# Fitting a helical minibinder to hirsutellin A

The starting design was a 66-residue minibinder with three helices, and it had no well-defined resting place on its target, the fungal ribotoxin hirsutellin A. All structures and binding effects here are computed estimates that would need to be confirmed by experiment.

Target sequence: MKAFTAILASAALFATGLAAPASEATSVNSLEGRAPIVTCRPKLDGREKPFKVDVATAQAQARKAGLTTGKSGDPHRYFAGDHIRWGVNNCDKADAILWEYPIYWVGKNAEWAKDVKTSQQKGGPTPIRVVYANSRGAVQYCGVMTHSKVDKNNQGKEFFEKCD

Starting binder: NEAYLERRLEEIIRLFRAARTRREYERLFARFDRLRDEIRDTPLADRYLSFYIDYYDEYERRFVRQ

Folding the sequences together gives this model.
């Protein structure tokens, strides 16, 4: 028995047990205030390859990674070359101090090891990054982004784009 | 293509050596970021990540603590 039902049940949309068409999903979405999953869609050989990311996990990884660079080369400063709008004032302002950290997707069962060389990461490559701001010494979550392309080993390539 | 990636990274290193302003450093870090993830599983990673750390320390010292 998989524990995925706990996530689906937390979305309240499953409390009704109605297996309703998409028309009822909007009412379930209204009051939780949290979108626990975002989806990253980099292209593999021209086709979207979806990766689901748990936002609570991304937030926890940002806090754990902090504001110092480890032996993996991560986390490190993100200099916003991809012109992403995060919808968070401290992340979108012109002088924002942004950081990025590699994270894995739901089901991968791996965590980026800050002080393990990149080539030795147990989970292998990931195109996915959590982005957060240094807000006067505190970590403030901005969002999740992905490289726009991947190879078959999930090594990211090209510019970053936001996951939604 | 490691040879192409290495040429691009060496050009960035040359530009860092000439950089004088905070904005120049920040543009070069953004360029570096587009390539660093492509080298993560190659022999280039160890060499160029240490370069990144050295220049980031320089950037912090010169522009962030001032």
């Amino acid at each position: 028995m998989k524990a995925f039902t706990a996530i689906l049940a937390s979305a309240a949309l499953f409390a009704t047990g109605l297996a309703a068409p998409a028309s009822e999903a909007t009412s379930v979405n209204s009051l939780e205030g949290r979108a626990p999953i975002v989806t990253c869609r980099p292209k593999l050989d021209g086709r979207e390859k979806p990766f689901k990311v748990d936002v609570a996990t991304a937030q926890a990884q940002a806090r754990k990674a902090g504001l110092t660079t480890g032996k993996s080369g991560d986390p490190h400063r993100y200099f916003a070359g991809d012109h992403i709008r995060w919808g968070v004032n401290n992340c979108d302002k012109a002088d924002a101090i942004l950081w990025e950290y590699p994270i894995y997707w739901v089901g991968k069962n791996a965590e980026w090891a800050k002080d393990v060389k990149t080539s030795q990461q147990k989970g292998g490559p990931t195109p996915i990054r959590v982005v957060y701001a240094n807000s006067r010494g505190a970590v403030q979550y901005c969002g999740v982004m992905t490289h726009s392309k991947v190879d078959k080993n999930n090594q990211g390539k090209e510019f970053f784009e936001k996951c939604d | 293509n490691e040879a192409y990636l290495e040429r691009r990274l060496e050009e960035i290193i040359r530009l860092f050596r000439a950089a004088r302003t905070r904005r120049e450093y920040e543009r070069l870090f953004a360029r570096f970021d587009r390539l660093r993830d492509e080298i993560r599983d190659t022999p280039l990673a160890d060499r160029y990540l240490s370069f990144y750390i050295d220049y980031y320390d320089e950037y912090e010292r010169r522009f962030v603590r001032q």

Each candidate was made from the running best and compared with it. Mutations are always in the binder.

## The loop and the second helix

The first candidate was D41T, in the binder's loop between helices 2 and 3. Without a settled pose, D41 had no contacts to assign. In the D41T variant, the binder's predicted hold on the target was much stronger, and it became the running best. T41 only grazed the target's Q155, which seems too little to explain the gain. Removing a negative charge may have mattered more, or threonine may have suited the shape of the loop.

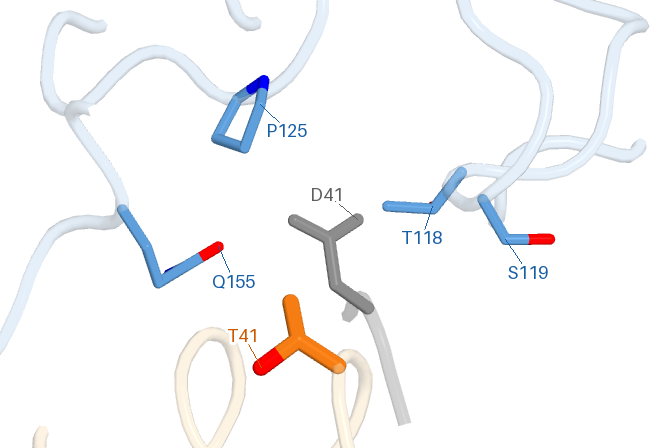
D41T near the target's T118, S119, P125 and Q155, with the old side chain in gray, the new one in orange and target residues in blue. The close-ups each come from a single predicted structure, whose polar contacts are dashed; some don't hold up in repeat predictions, and the text doesn't count them.

Next came D33N in helix 2, where the aspartate lay near another negative charge, the target's E100. The predicted consequence for complex formation was a gain, and D33N was carried forward alongside D41T. N33 rested against the target's H76 and hydrogen-bonded to the backbone of R77. Asparagine is about the size of aspartate but is neutral and can donate hydrogen bonds, so it probably relieved repulsion while suiting the polar backbone. Elsewhere, the binder's D46 gained a salt bridge to the target's K117 and its L49 met G73, though its R34 and R36 changed or lost partners.

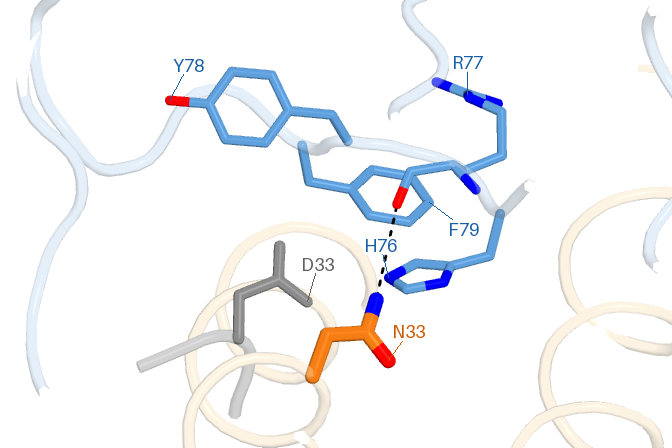
D33N beside the target's H76, R77, Y78 and F79.

F32N changed the neighbouring position, a phenylalanine with no lasting contact with the target. Once F32N was in the sequence, predicted affinity was far lower. The binder no longer had a reliable pose. F32 may support the binder's own hydrophobic core, where a small polar amide would be a poor substitute.

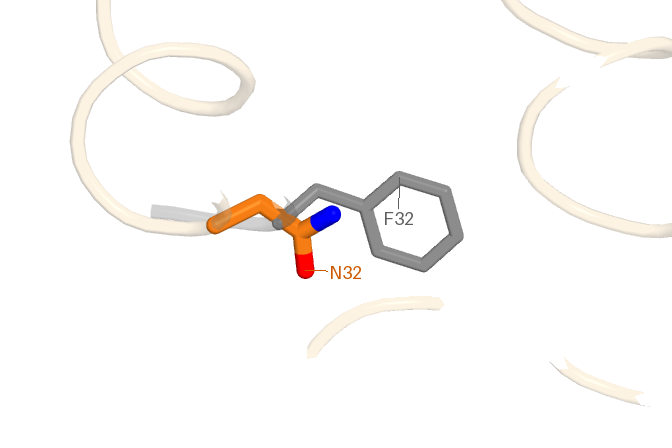
F32N, with no target residue near enough to be drawn.

## The aromatic patch at the target's F79

F29L replaced a helix 2 ring that lay against the target's F79. What F29L did to predicted binding was weaken it sharply. No dependable pose remained. Leucine is hydrophobic too, but it lacks the broad, flat face that probably helped phenylalanine fit against another ring.

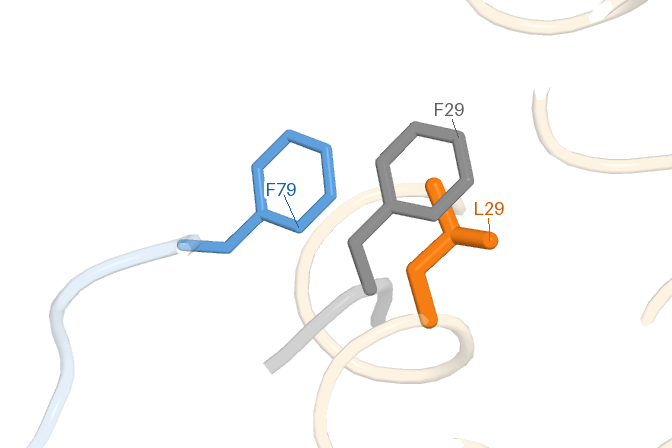
F29L and the target's F79.

Y52W + Y59F altered two tyrosines in helix 3. Y52 had leaned on the target's H76 and hydrogen-bonded to the R77 backbone, while Y59 touched F79. Under this variant, interaction with the target was predicted to be strongly disfavoured. The pose again became uncertain. Both mutations removed a hydroxyl and tryptophan added bulk, but neither was tried alone, so the loss cannot be pinned on one.

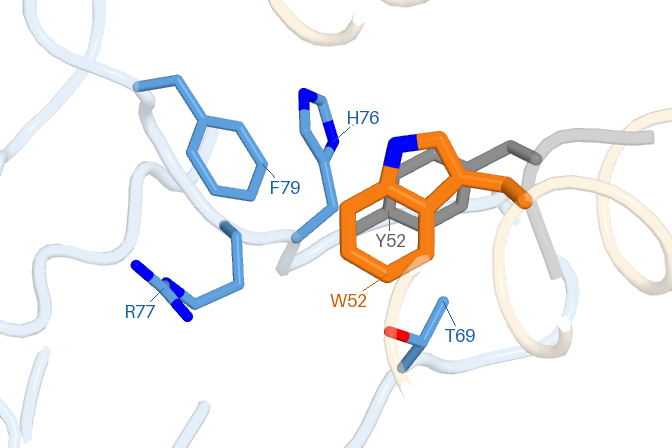
Y52W with the target's T69, H76, R77 and F79.

## Charged partners and the edges of the contact

R40E reversed a charge in the binder's loop. R40 had formed a salt bridge with the target's D74, lain against W112 and T118, and hydrogen-bonded to T118, but it was also near the positive R129. Following R40E, the target was predicted to be bound about as well as by the running best, which kept R40. E40 made a salt bridge with R129 and touched T118 and Q155. With target charges of both signs in reach, the swap seems to have traded one partner for another.

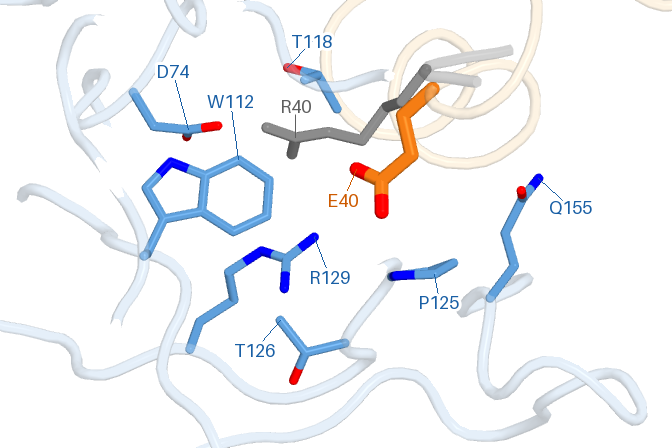
R40E among the target's D74, W112, T118, P125, T126, R129 and Q155.

E2R + Y56M paired a helix 1 position that had no steady target contact with a helix 3 tyrosine that touched the target's R77 and F79 and hydrogen-bonded to R77. In this variant, the modelled hold on the target was stronger, and both mutations joined the running best. R2 made no steady contact either. M56 still lay against R77 and F79, without the hydrogen bond. Flexible methionine may fit that surface more easily, or R2 may have helped through the binder's overall charge; the pair leaves the credit undecided.

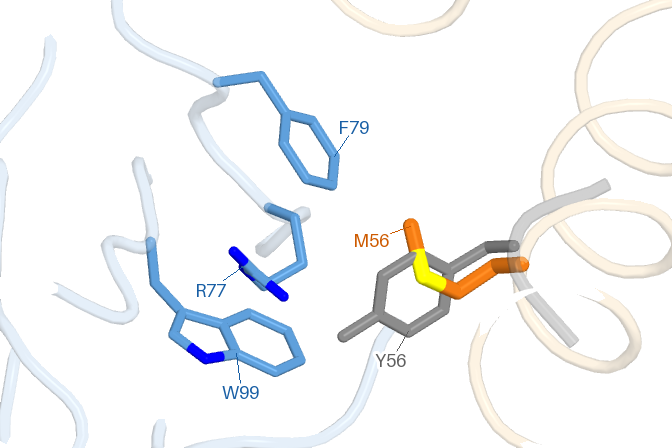
Y56M near the target's R77, F79 and W99.

E38S + R40M removed two charges. E38, in helix 2, had rested on the target's K157, and R40 still had its D74 salt bridge and its contacts with W112 and T118. The computed effect on complex formation was a loss, so the pair was dropped. S38 had no steady partner, and M40 touched only T118. Unlike glutamate, methionine could not replace the lost salt bridge, which is one plausible cause, but shortening residue 38 could also be responsible.

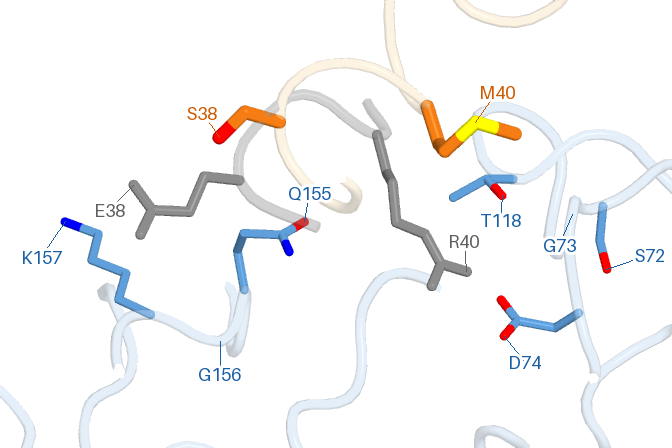
E38S + R40M near the target's S72, G73, D74, T118, Q155, G156 and K157.

## Helix 2 at F79, and helix 3 behind it

E26D + F29L shrank two binder side chains that both lay against the target's F79. With the pair in the sequence, expected affinity was far lower. The complex had no trustworthy pose. Since F29L had already done this on an earlier version of the binder, the result said little about E26D.

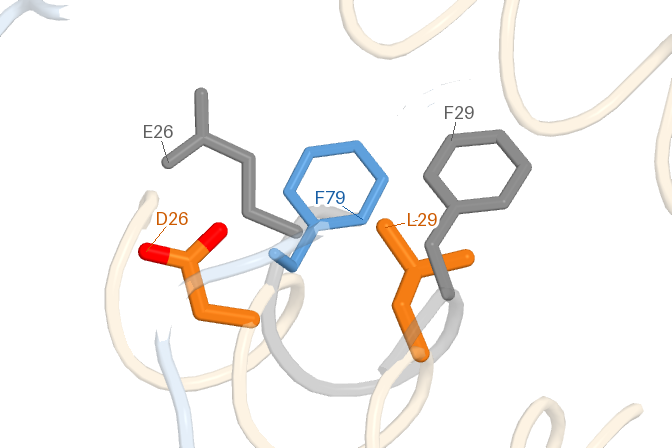
E26D + F29L beside the target's F79.

F29L was then tried alone on the current running best, again replacing the ring that met the target's F79. It was predicted to weaken binding greatly. This time a pose survived and L29 still touched F79, but the binder's N33, D46 and L49 no longer packed against the target's H76, K117 and G73, respectively. Merely reaching F79 was apparently not enough; the ring may also help set how the whole binder sits.

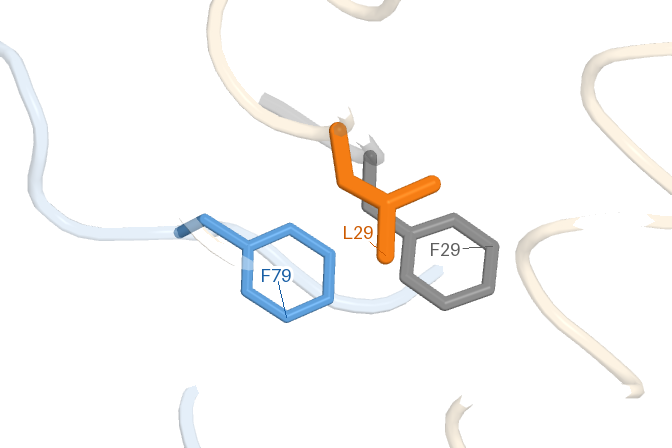
F29L next to the target's F79.

D57P changed a helix 3 residue with no persistent target contact. Under D57P, the modelled interaction was heavily disfavoured. P57 made no steady contact either. Proline lacks the backbone NH that a helix needs for hydrogen bonding, and here it probably distorted the stretch that presents the binder's M56 and Y59 to the target.

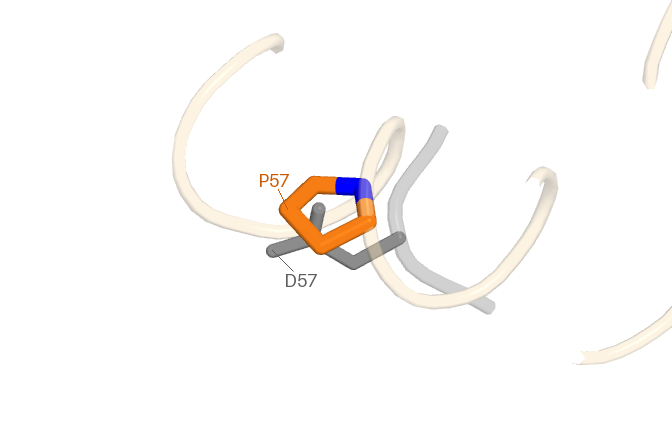
D57P, with no target residue close enough to show.

## Along the target's loop from T69 to F79

E26D + R36F combined two helix 2 mutations. E26 had touched the target's F79, and R36 only brushed G73 and H76. Following these changes, the target was predicted to be bound far worse than by the running best. D26 kept its F79 contact, while F36 found no steady partner. The binder's N33 also came off the target's H76, and its R40 off W112. This candidate alone could not separate the two mutations.

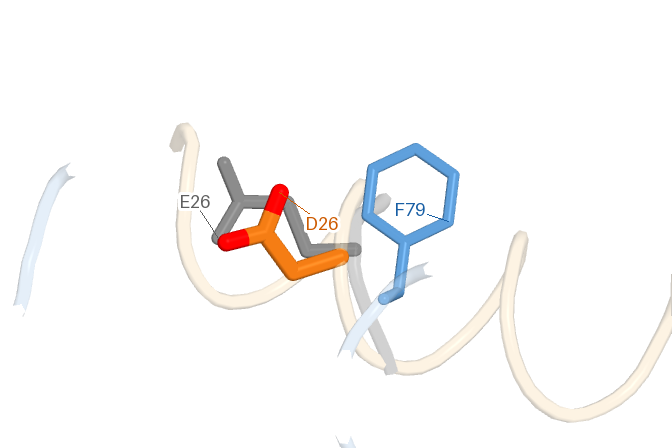
E26D and the target's F79.

R8Q + F29L joined a helix 1 change, at a position with no steady target contact, to the replacement of the ring facing F79. In this variant, the binder's computed grip was much weaker. Q8 had no regular partner and L29 still reached F79, but the binder's D46 and L49 again lost packing contacts, as did Y52. F29L could account for a loss of this size, leaving the effect of R8Q unknown.

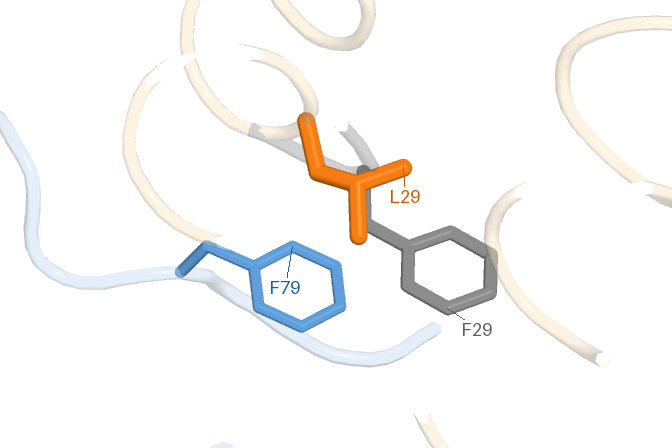
F29L shown with the target's F79.

R36F + I53L replaced the arginine that skimmed the target's G73 and H76, along with a helix 3 isoleucine that had no steady target contact. The predicted result for complex formation was a large loss. L53 reached the target's T69, but F36 made no lasting contact, and the N33 and R40 packing was lost as in the earlier R36F pair. That repetition cast suspicion on the shared mutation.

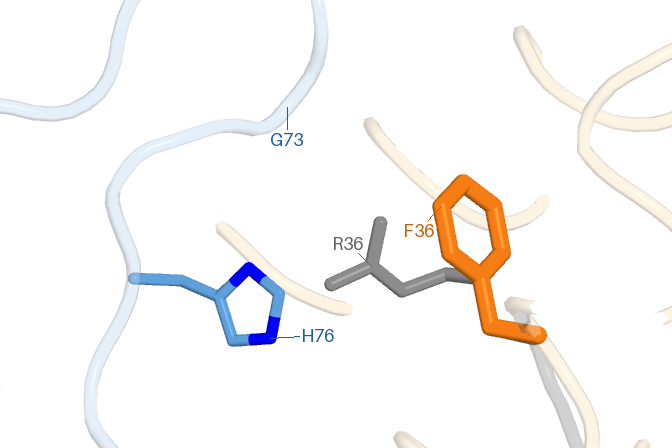
R36F near the target's G73 and H76.

R36F by itself removed the same light contacts with the target's G73 and H76. Once it was in place, predicted affinity was far lower. The same neighbouring contacts disappeared, together with the hydrogen bond from the binder's Y52 to the target's R77 backbone. R36F was therefore sufficient for a large predicted loss. A flexible, polar arginine can probably lie along this polar loop in a way that a rigid ring cannot.

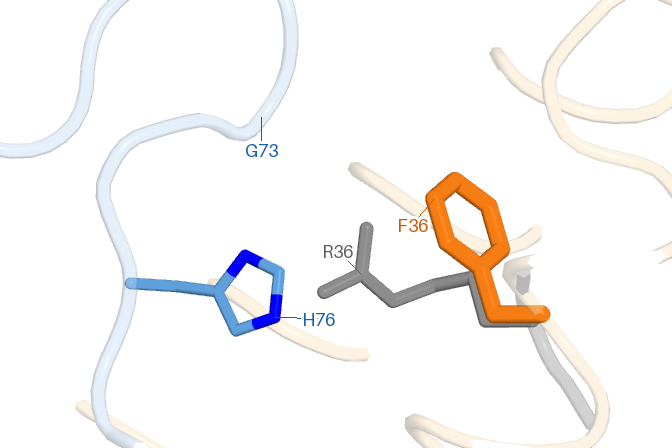
The single mutation R36F with the target's G73 and H76.

## Helices 1 and 3 at the margins

L9A trimmed a helix 1 leucine that made no regular contact with the target. Its computed effect was to weaken binding substantially. A9 had no target partner either, yet the binder's N33, D46 and Y52 all lost interactions. As with F32, the likely explanation is internal: a large hydrophobic side chain may help hold the binding helices in place.

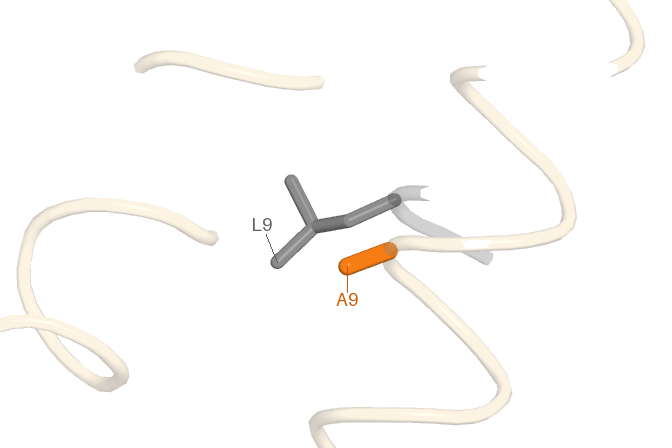
L9A, with no target residue within drawing distance.

I53L + D54K changed adjacent helix 3 residues, neither in steady contact with the target. Under this variant, interaction was predicted to be much less favourable. L53 touched the target's T69, and K54 had no steady partner. The binder's R36 gained a salt bridge to D74 and contacts with H76, while its N33 and R40 lost their packing on H76 and W112. The interface seems to have shifted, but neither mutation was isolated.

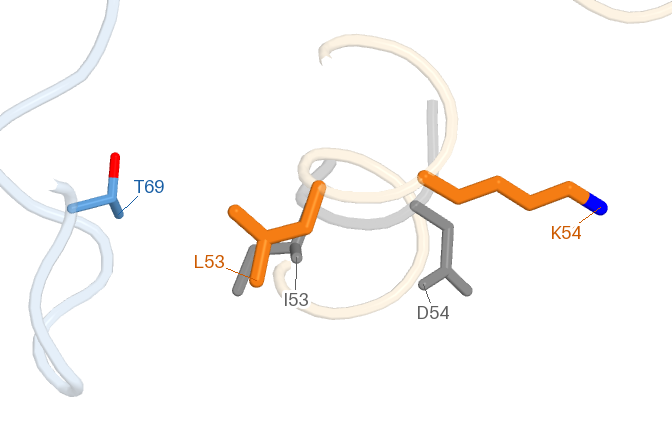
I53L + D54K with the target's T69.

## Binder position 26, beside F79

E26M put a hydrophobic chain in place of the glutamate that lay against the target's F79. Following E26M, the target was expected to be bound much less well than by the running best. M26 still touched F79, and the only contact lost elsewhere was between the binder's R40 and the target's W112. The contacts do not readily explain so large a drop.

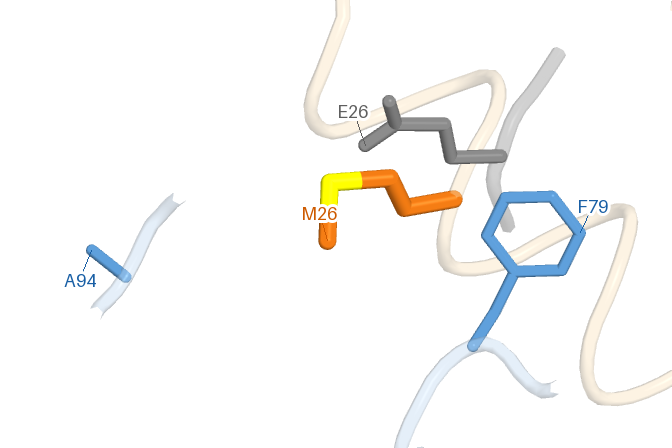
E26M near the target's F79 and A94.

E26Y offered an aromatic ring in place of that same glutamate beside F79. In the E26Y variant, the predicted hold on the target was far weaker. Y26 kept the F79 contact and added a hydrogen bond to the target's A80 backbone, while the binder's E60 gained a salt bridge to R77. Again the contacts give no explanation. Both single replacements removed a negative charge, which may matter here or within the binder.

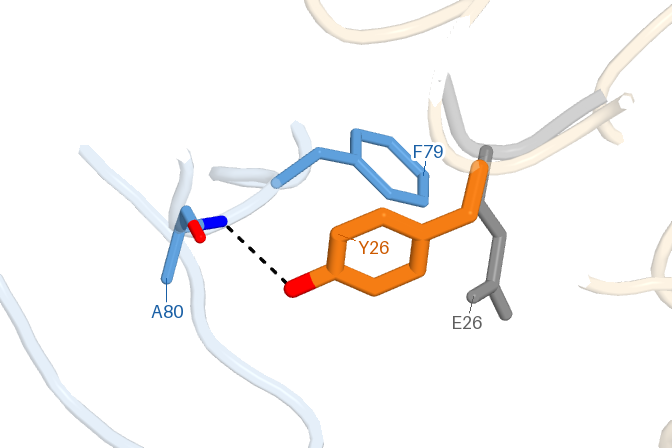
E26Y beside the target's F79 and A80.

## What hirsutellin A asks of a binder

The best design overall carried E2R + D33N + D41T + Y56M. It had a well-defined modelled interface and was predicted to bind far better than the start.

Final binder: NRAYLERRLEEIIRLFRAARTRREYERLFARFNRLRDEIRTTPLADRYLSFYIDYMDEYERRFVRQ

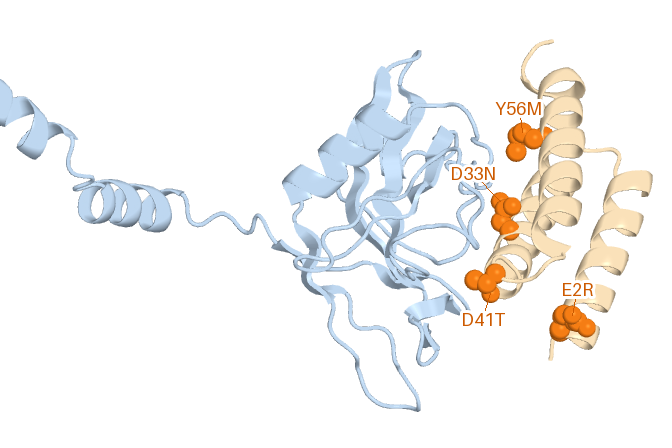
The whole final complex, with the target in pale blue, the binder in pale orange and the side chains that differ from the start as orange spheres.

The predictions favour surrounding the target's F79 with the binder's E26, F29, M56 and Y59. Phenylalanine was clearly preferred to leucine at 29, and glutamate to methionine or tyrosine at 26. Along the target's H76 and R77, they favour a neutral amide at 33 and keeping Y52, both of which hydrogen-bond to the backbone, with arginine rather than phenylalanine at 36.

The rest of the modelled interface was largely polar. The binder's R34, D37, R40 and D46 formed salt bridges with the target's D82, R129, D74 and K117, respectively, and D37 also hydrogen-bonded to H147. The binder's E38, T41 and L49 rested on the target's K157, P125 and G73. Position 40 accepted either arginine or glutamate.

The predictions argue against aspartate at 33 or 41, proline within helix 3, and shrinking the probable core residues L9 and F32. They also favour judging a mutation by its effect on the whole complex, since several candidates gained new contacts and were still predicted to bind much worse.